The target is a Rieske domain-containing protein from Alicyclobacillaceae, and the binder is an antibody Fv. Every structure and binding outcome described here comes from computation, not measurement.

Target sequence: MSLVKVASLPALQEQSMQRVRVNDTDVLLLWVNGTVYAVSDTCTHARVSLADGWLEGDILCCPRHGGKFDLKTGKAVAFPAIRSLPKYLVHVDGEDVYVDVE

Starting design: VH: QVHLVQSGSELKKPGASVKVSCKASGYTFNGYYVKWVRQAPGQGLEWMGWIDIIEDIPAYAQGFTGRFVFSLDTSVDTAFLEISSLKTEDTGIYYCATDVETESRDPDGYPEEEEVWGRGTLVTVSS VL: QSVLTQPPSASGTPGQSVNISCSGSSSNIGKLPVYWYQQLPGTAPKLLIYRNKYRASGVPDRFSGSKSDTSASLAISGLRSEDEADYYCATWDMSLQAELFGGGTKLTVL

Folding the sequences together gives this model.
Amino acid sequence: MSLVKVASLPALQEQSMQRVRVNDTDVLLLWVNGTVYAVSDTCTHARVSLADGWLEGDILCCPRHGGKFDLKTGKAVAFPAIRSLPKYLVHVDGEDVYVDVE
Amino acid sequence: QVHLVQSGSELKKPGASVKVSCKASGYTFNGYYVKWVRQAPGQGLEWMGWIDIIEDIPAYAQGFTGRFVFSLDTSVDTAFLEISSLKTEDTGIYYCATDVETESRDPDGYPEEEEVWGRGTLVTVSS
Amino acid sequence: QSVLTQPPSASGTPGQSVNISCSGSSSNIGKLPVYWYQQLPGTAPKLLIYRNKYRASGVPDRFSGSKSDTSASLAISGLRSEDEADYYCATWDMSLQAELFGGGTKLTVL
Repeated sequence: MSLVKVASLPALQEQSMQRVRVNDTDVLLLWVNGTVYAVSDTCTHARVSLADGWLEGDILCCPRHGGKFDLKTGKAVAFPAIRSLPKYLVHVDGEDVYVDVE
Repeated sequence: QVHLVQSGSELKKPGASVKVSCKASGYTFNGYYVKWVRQAPGQGLEWMGWIDIIEDIPAYAQGFTGRFVFSLDTSVDTAFLEISSLKTEDTGIYYCATDVETESRDPDGYPEEEEVWGRGTLVTVSS
Repeated sequence: QSVLTQPPSASGTPGQSVNISCSGSSSNIGKLPVYWYQQLPGTAPKLLIYRNKYRASGVPDRFSGSKSDTSASLAISGLRSEDEADYYCATWDMSLQAELFGGGTKLTVL
């Protein structure tokens, strides 16, 4: 387990989305309905950051072609997204958010 | 860097078929999809759809869901467009294009985007 | 269906600046980023601007892009004769689930 401190929980709660780089991985952190999610920041259909996207409840929407991903499972739920979005382990300790990309 | 080499011009009669190839050269395909774009004589660009490189799953724009078939042969890094039952209105230049991985980042820290385009294949359908 | 609208032509003299507009709707430019392509005579299109404002590799800094609401603009400063080309805006449309190109603008450098 190689948890890395990546963000402040209050800041993430304020912004809803925050992009961070963990080692060589671009990670998108999201605060949605009381849950912190950590997913790959790169859309699985196009070479674009999901940080410029939007949320429809627990569904993350890609800004390039509007592909959609269920944050709970990482699964693609709207074309043109087909491949699942990688999810990462999140640990919250007080006001600190930690992620393990392994 | 990826270069896309398209097959040569085609002269066909109505009712025939044509298969245009689009070969990645210099590297293997490292993009997410290959898109196809048509340009009729003297006209603008028209998106025909794409094929996902990894899943080998095509998607077609409205109006291209019948006689047009996209396919891949990743063993030779080649994408194909096949047009069946050719019509005179199919006359035009057919381009393939794909995204290319870069190491560079823009000022906001996002990966730079880069696309490569084939030179186009002229398909002429004439009776 | 929604179509991206560009002026069919634009012109300028060497050293001048020109802007090429691109009008769309809330289902495309109003929601998603704009891309610009240059097509020199007899050649394939080349990506010029991605995600509204960033220049593709090798594109001179005299080319710039911007977007406001449902409209986008390509600006070319310090016009040169080699800028004579067709220019297309493009974006994804969420309603049509398709990439839209503008009709193209023929730029003449006099």

The site consists mostly of loops, around His45, Arg47, Arg64, His65 and Phe79 to Arg83, with Arg19 and Trp54 on strands and Asp52 in a helix. Antibody residues are marked VH or VL and numbered sequentially along each chain; unmarked residues are the target's.

The first mutant combines VL Leu32Phe and VL Gln97Phe. The CDR-L1 leucine packs against Trp54 and Pro63, while the CDR-L3 glutamine only grazes Phe79. This mutant is expected to be a stronger binder than the starting design and becomes the running best. VL Phe32 keeps the leucine's partners and adds Arg64 and His65, and VL Phe97 rests on Phe79 and Pro80. VL Glu99 gains a salt bridge to Arg64, while VL Met94 leaves Trp54 and Gly66. Broad rings probably suit these aromatic and proline surfaces, though neither mutation is tested alone.

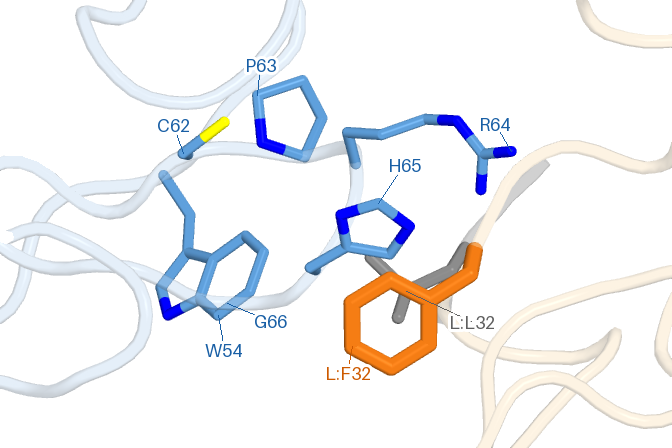
VL Leu32Phe beside Trp54 and Pro63 to Gly66, with the old side chain gray, the new one orange and the target's residues blue. Only one of the repeated predictions is pictured each time, with dashes for its possible hydrogen bonds; only those that persist from model to model count as bonds in the text.

VH Tyr33Val comes paired with VH Glu101Arg. The CDR-H1 tyrosine lies against His45, Ala46 and His65, and the CDR-H3 glutamate brushes Arg47. The result is expected to be a weaker binder than the running best. The valine hardly reaches His45, and the new arginine puts a positive charge near Arg47. Lost packing, repulsion or both could be responsible.

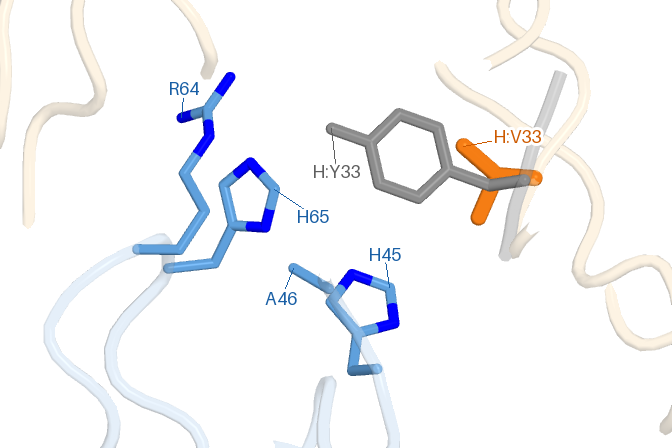
VH Tyr33Val near His45, Ala46, Arg64 and His65.

The next mutations are VH Glu55Asp and VH Tyr110His. The glutamate, in CDR-H2, packs on Ile82 and Arg83 and forms a salt bridge with the arginine. The tyrosine, in CDR-H3, touches Arg19, Ser49 and Asp52, hydrogen bonding to the last. Together they are expected to give a much weaker binder. No reliable pose emerges, so contacts cannot show which shorter side chain matters.

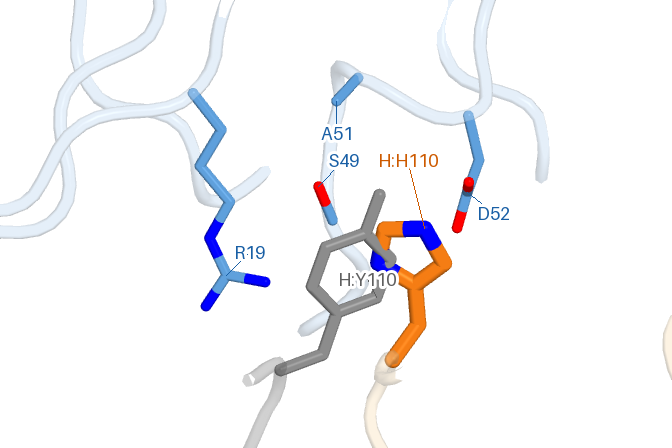
VH Tyr110His near Arg19, Ser49 and Asp52.

VH Glu113Tyr and VL Glu99Tyr exchange two acids for aromatic rings. VH Glu113 sits at the fringe of Arg47, and VL Glu99 in CDR-L3 pairs with Arg64. A much weaker binder is expected, and the antibody has no dependable placement on the target. Removing negative charge from beside these arginines is a plausible cause, as is the added bulk.

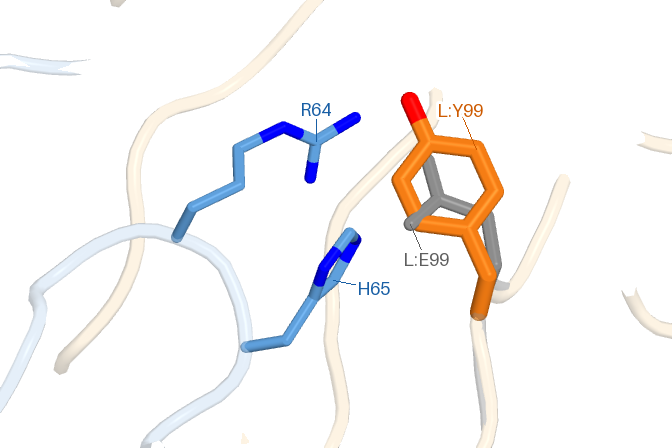
VL Glu99Tyr near Arg64 and His65, with the mutant laid onto the earlier design's pose.

VH Glu55Met, made with VH Ala59Val, alters CDR-H2 at the Arg83 salt bridge and where the alanine meets Phe79. This mutant is expected to be a far weaker binder than the running best. Its binding geometry is uncertain. Methionine has length but no charge to offer Arg83, and the branched valine may crowd Phe79.

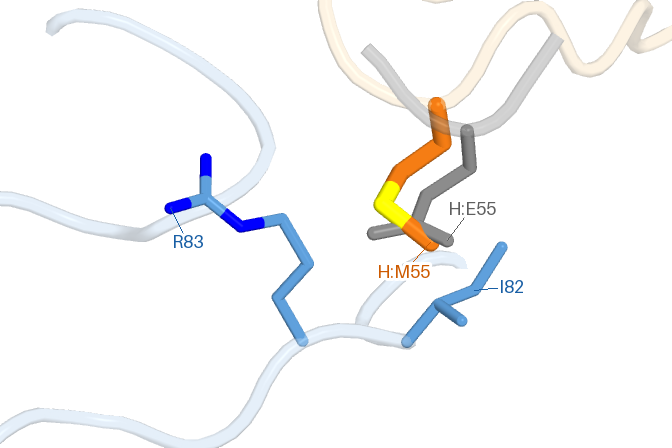
VH Glu55Met near Ile82 and Arg83.

In the same loop, VH Asp52Leu and VH Glu55Arg replace acids that each form a salt bridge with Arg83. The expectation is a much weaker binder, with no trustworthy pose. The likely explanation is electrostatic: Arg83 loses its acidic partners and may face another arginine instead.

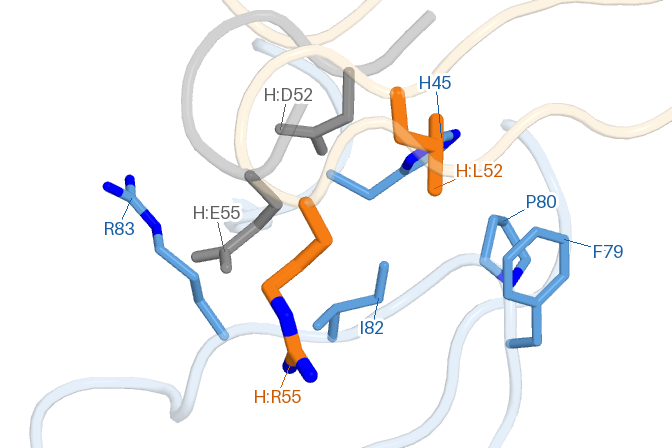
VH Asp52Leu and VH Glu55Arg near His45, Phe79, Pro80, Ile82 and Arg83.

VH Glu55Asp on its own shortens, by one methylene, the acid that touches Ile82 and Arg83. It is expected to be a weaker binder than the running best. The aspartate still packs and pairs with Arg83 but no longer reaches Ile82, and elsewhere VL Tyr35 loses its hydrogen bond to Arg64. Since the charge is unchanged, glutamate's length appears to matter too.

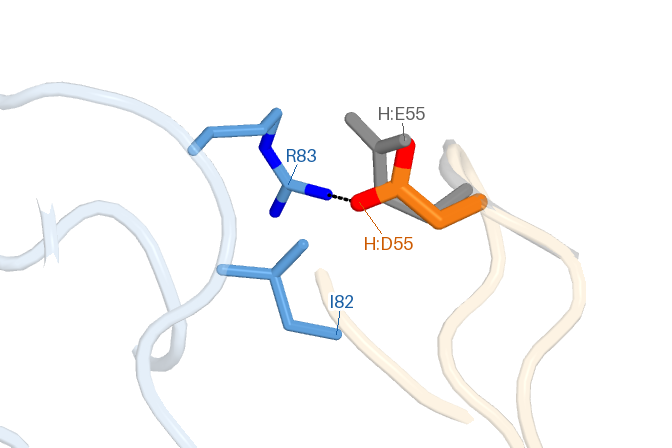
VH Glu55Asp near Ile82 and Arg83.

Another mutant joins VH Asp108Arg to VL Tyr35Asn. The CDR-H3 aspartate makes only glancing contact with Arg19, whereas the CDR-L1 tyrosine packs on Arg64 and hydrogen bonds to it. The pair is expected to make a far weaker binder, and the complex cannot be modelled with confidence. An arginine may be repelled by Arg19 and Arg21, and asparagine may be too short to replace the tyrosine.

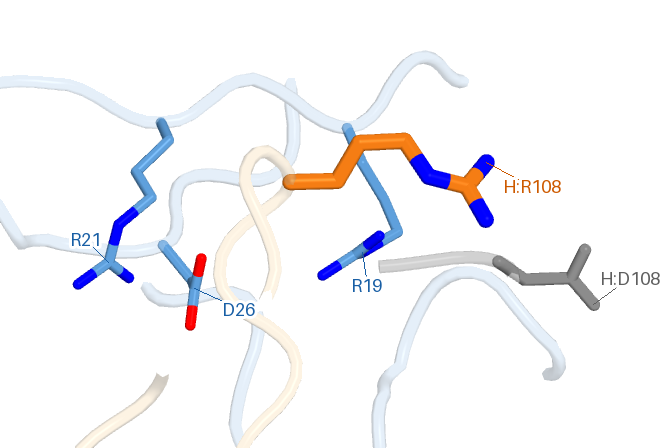
VH Asp108Arg near Arg19, Arg21 and Asp26, with the mutant laid onto the earlier design's pose.

VH Glu55Asn and VL Tyr35Trp change the residues that engage Ile82 and Arg83 on one side and Arg64 on the other. Here a much weaker binder is expected, again without a settled pose. Asparagine lacks glutamate's charge and reach, and tryptophan is bulkier than tyrosine and has no hydroxyl. Either could account for the result.

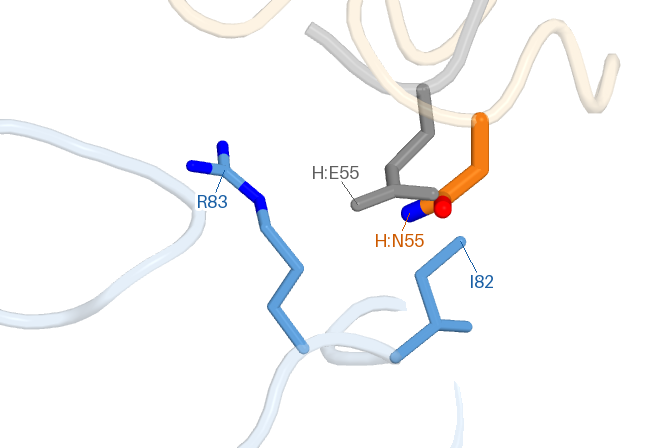
VH Glu55Asn near Ile82 and Arg83.

VH Tyr110His returns, now with VL Met94Gln. The tyrosine contacts Arg19, Ser49 and Asp52, while the CDR-L3 methionine has no consistent partner. This mutant is expected to be a stronger binder and becomes the running best, carrying both mutations forward. The histidine hydrogen bonds to Arg19 as well as Asp52 and packs on Arg19 and Ser49; the glutamine finds no stable contact. VL Phe32 picks up Gly66 and VL Pro33 meets Pro63. Meanwhile VH Tyr33 leaves His45, VL Phe97 leaves Pro80 and VL Tyr35 loses its hydrogen bond to Arg64.

A compact polar ring may suit this charged patch, but the credit cannot be divided between the mutations. The histidine's earlier pairing with VH Glu55Asp shows that it does not help in every context.

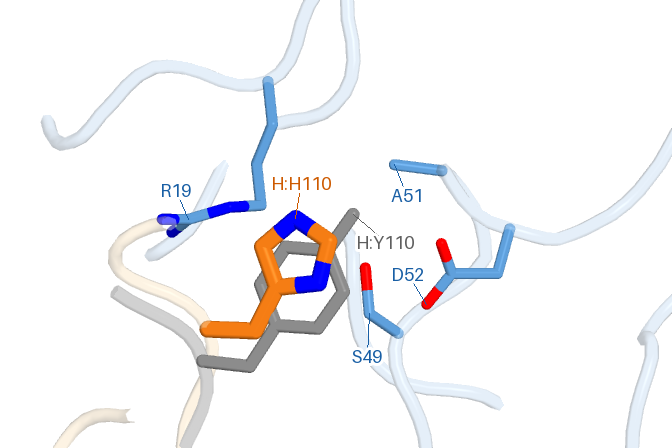
VH Tyr110His near Arg19, Ser49 and Asp52.

VH Ile54Glu is tried with VH Glu113Trp. The CDR-H2 isoleucine leans on Arg83, and the CDR-H3 glutamate skims Arg47 and Val48. Compared with the running best, a weaker binder is expected. The new glutamate packs on Arg83 and adds a salt bridge, the tryptophan lies against Arg47, and VH Tyr33 regains His45, but VH Asp99 loses its salt bridge to Arg47. Perhaps Arg83 already has enough acidic partners, or the tryptophan disturbs the surroundings of Arg47; the contacts do not settle it.

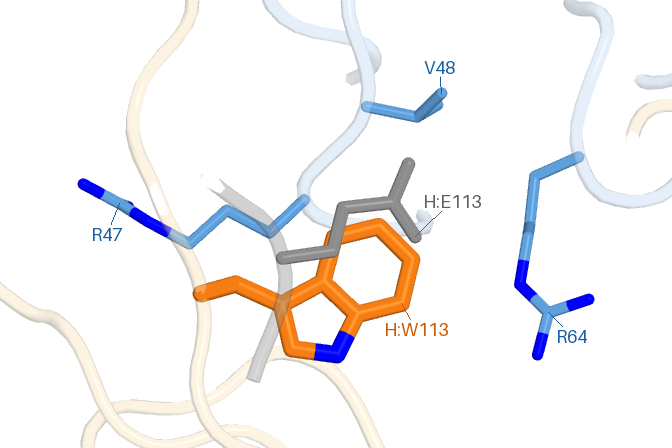
VH Glu113Trp near Arg47, Val48 and Arg64.

VL Pro33Leu is a single mutation in CDR-L1, at a proline that packs against Pro63. The mutant is expected to be a stronger binder and takes over as the running best. Leucine keeps Pro63, reaches Asp52 and forms a backbone-to-backbone hydrogen bond with Pro63. VH Tyr33 returns to His45, VL Tyr35 recovers its hydrogen bond to Arg64, and VL Arg51 packs on Val48. Proline has no backbone NH to donate, so the gain probably reflects a newly available donor along with the longer side chain.

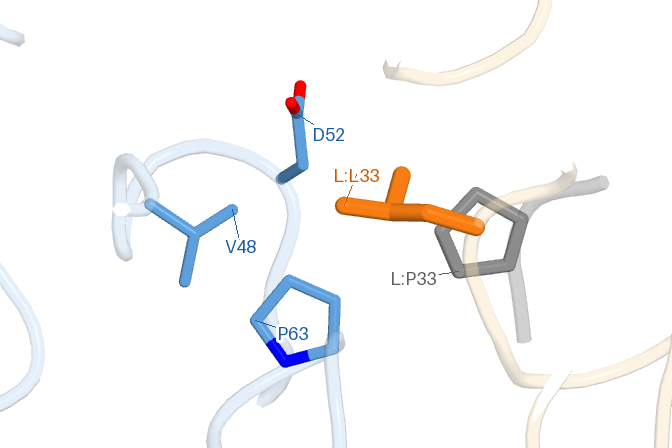
VL Pro33Leu near Val48, Asp52 and Pro63.

VL Gln94Ser shortens a CDR-L3 residue that now just grazes Lys68. The mutant is expected to be a comparable binder, and the running best stays. Serine makes no lasting contact, which suggests that this position contributes little directly.

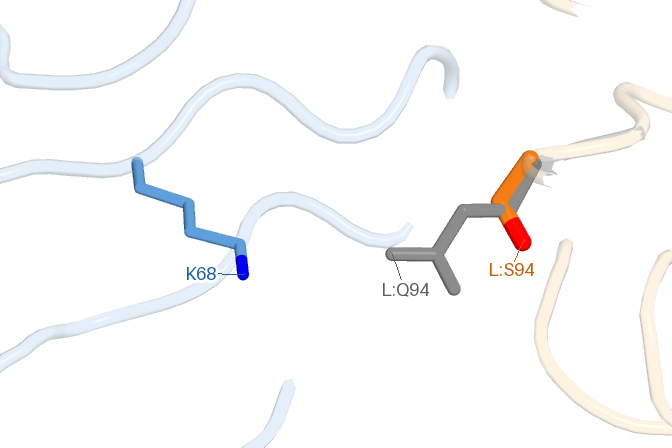
VL Gln94Ser near Lys68.

VH Tyr32Pro and VH Asp99Pro replace a CDR-H1 ring that covers Thr44 through Arg47 and a CDR-H3 acid that pairs with Arg47. Expected binding is about the same, and neither is kept. VH Pro32 touches only Arg47, VH Pro99 has no steady partner, and VL Arg51 leaves Val48. VH Glu101 switches from packing on Arg47 to a salt bridge, which may compensate for the missing aspartate. The contacts do not explain why losing the tyrosine's packing is tolerated.

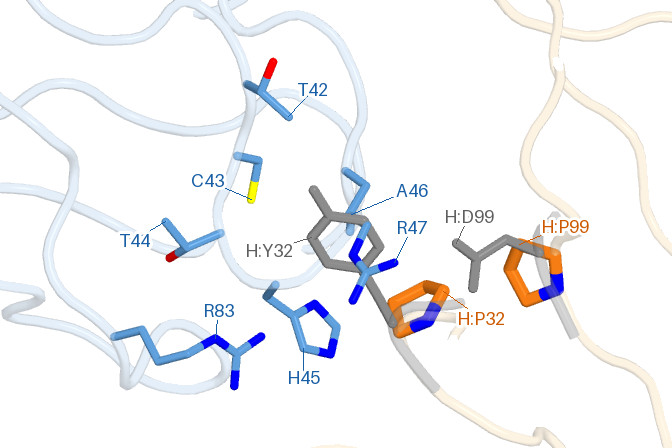
VH Tyr32Pro and VH Asp99Pro near Thr42 to Arg47 and Arg83.

VH Asp99Glu lengthens that same acidic partner of Arg47. This mutant is expected to be an equally strong binder, or nearly so, and is not carried forward. The glutamate packs on Ala46 and Arg47 and hydrogen bonds to the Arg47 backbone. VH Glu101 again takes over the salt bridge, and VL Arg51 leaves Val48. Arg47 seems indifferent to which nearby acid serves it.

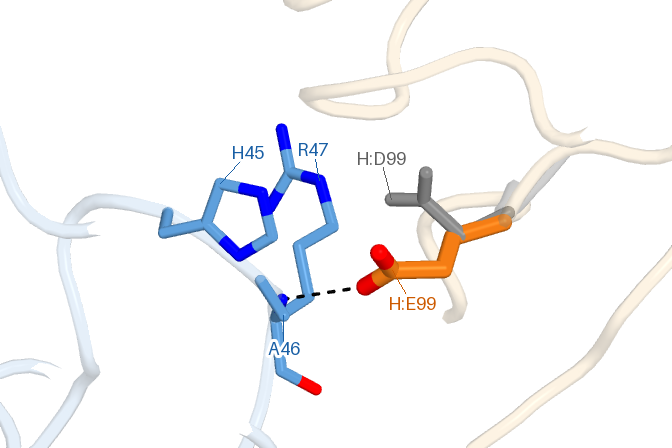
VH Asp99Glu near His45, Ala46 and Arg47.

VL Trp92Leu changes a CDR-L3 residue that packs on His65 and hydrogen bonds to its backbone. A much weaker binder is expected from this one mutation. Leucine still touches His65 but makes no hydrogen bond. The ring NH, the broad aromatic face or both are therefore likely to matter.

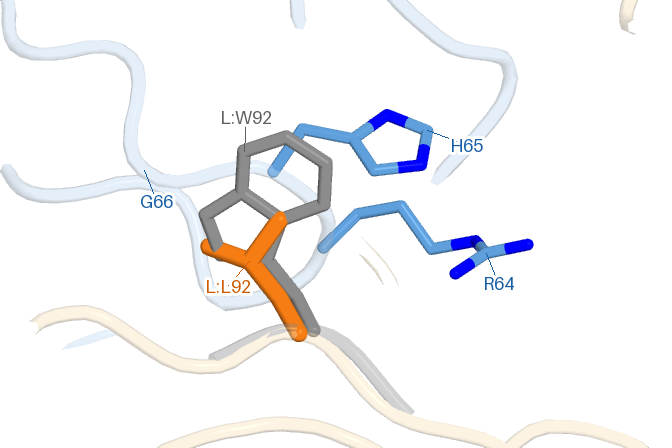
VL Trp92Leu near Arg64, His65 and Gly66.

VH Glu101Asp accompanies VL Glu99Trp. The VH glutamate packs on Arg47, and the VL glutamate forms the salt bridge to Arg64. The combination is expected to be a weaker binder. The aspartate packs and pairs with Arg47, while the tryptophan lies on His65. Arg64 gains a hydrogen bond from VH Tyr33 and a salt bridge from VH Glu113, and VL Arg51 leaves Val48. These new partners may only partly replace VL Glu99, which would fit the poorer result when both it and VH Glu113 become tyrosine.

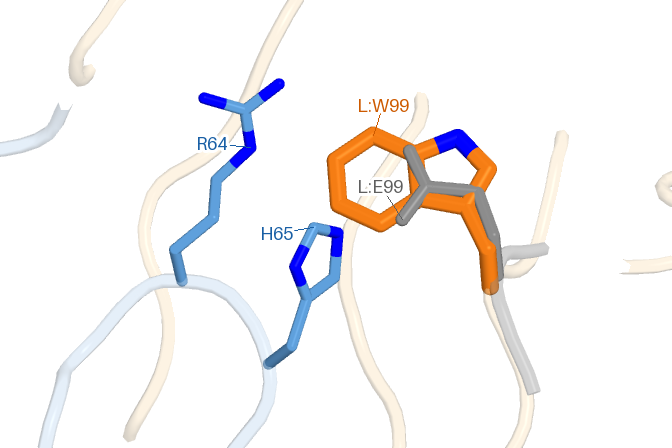
VL Glu99Trp near Arg64 and His65.

VL Trp92His puts a smaller ring where tryptophan packs on His65 and bonds to its backbone. Against the running best, it is expected to be a weaker binder, though the loss is smaller than with leucine. Histidine preserves both kinds of contact. Taken together, the two substitutions suggest that the hydrogen bond and the size of the ring each contribute.

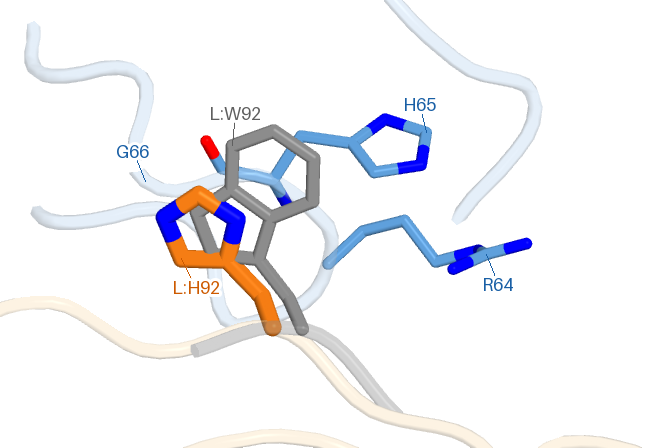
VL Trp92His near Arg64, His65 and Gly66.

The best design overall carries VH Tyr110His with VL Leu32Phe, Pro33Leu, Met94Gln and Gln97Phe. It is expected to be a much stronger binder than the starting design, and its interface is predicted with confidence.

Final design: VH: QVHLVQSGSELKKPGASVKVSCKASGYTFNGYYVKWVRQAPGQGLEWMGWIDIIEDIPAYAQGFTGRFVFSLDTSVDTAFLEISSLKTEDTGIYYCATDVETESRDPDGHPEEEEVWGRGTLVTVSS VL: QSVLTQPPSASGTPGQSVNISCSGSSSNIGKFLVYWYQQLPGTAPKLLIYRNKYRASGVPDRFSGSKSDTSASLAISGLRSEDEADYYCATWDQSLFAELFGGGTKLTVL

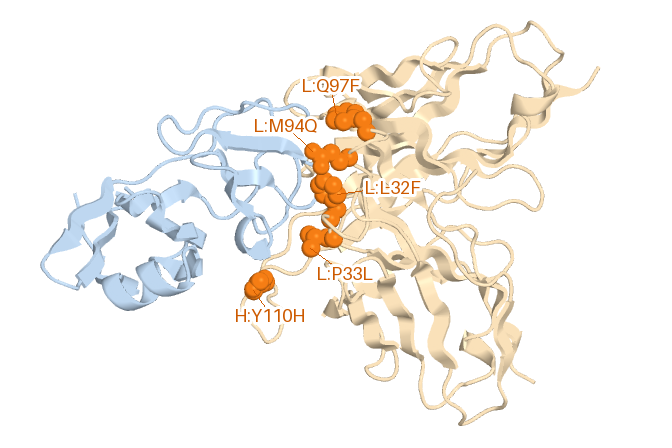
The whole final complex, with the target pale blue, the binder pale orange and the side chains that differ from the start as orange spheres.

The predictions favor a binder that covers the Pro63 to His65 loop closely and meets the surrounding arginines with acids. The clearest evidence, from single mutations, supports tryptophan at VL 92 against His65, leucine with its free backbone NH at VL 33 against Pro63, and full-length glutamate at VH 55 across Ile82 and Arg83. Paired mutations give less certain support to phenylalanines at VL 32 and VL 97 over Trp54 and Phe79, tyrosines at VH 33 and VL 35 beside His45 and Arg64, acids at VH 52 and VL 99 for Arg83 and Arg64, and histidine at VH 110 beside Arg19.

VL 94, VH 32 and VH 99 appear more forgiving, at least while an acid remains available to Arg47. The predictions argue against shrinking VL Trp92, shortening or neutralizing VH Glu55, placing arginines opposite the target's own, and trading the acids near Arg47 and Arg64 for bulky aromatic rings.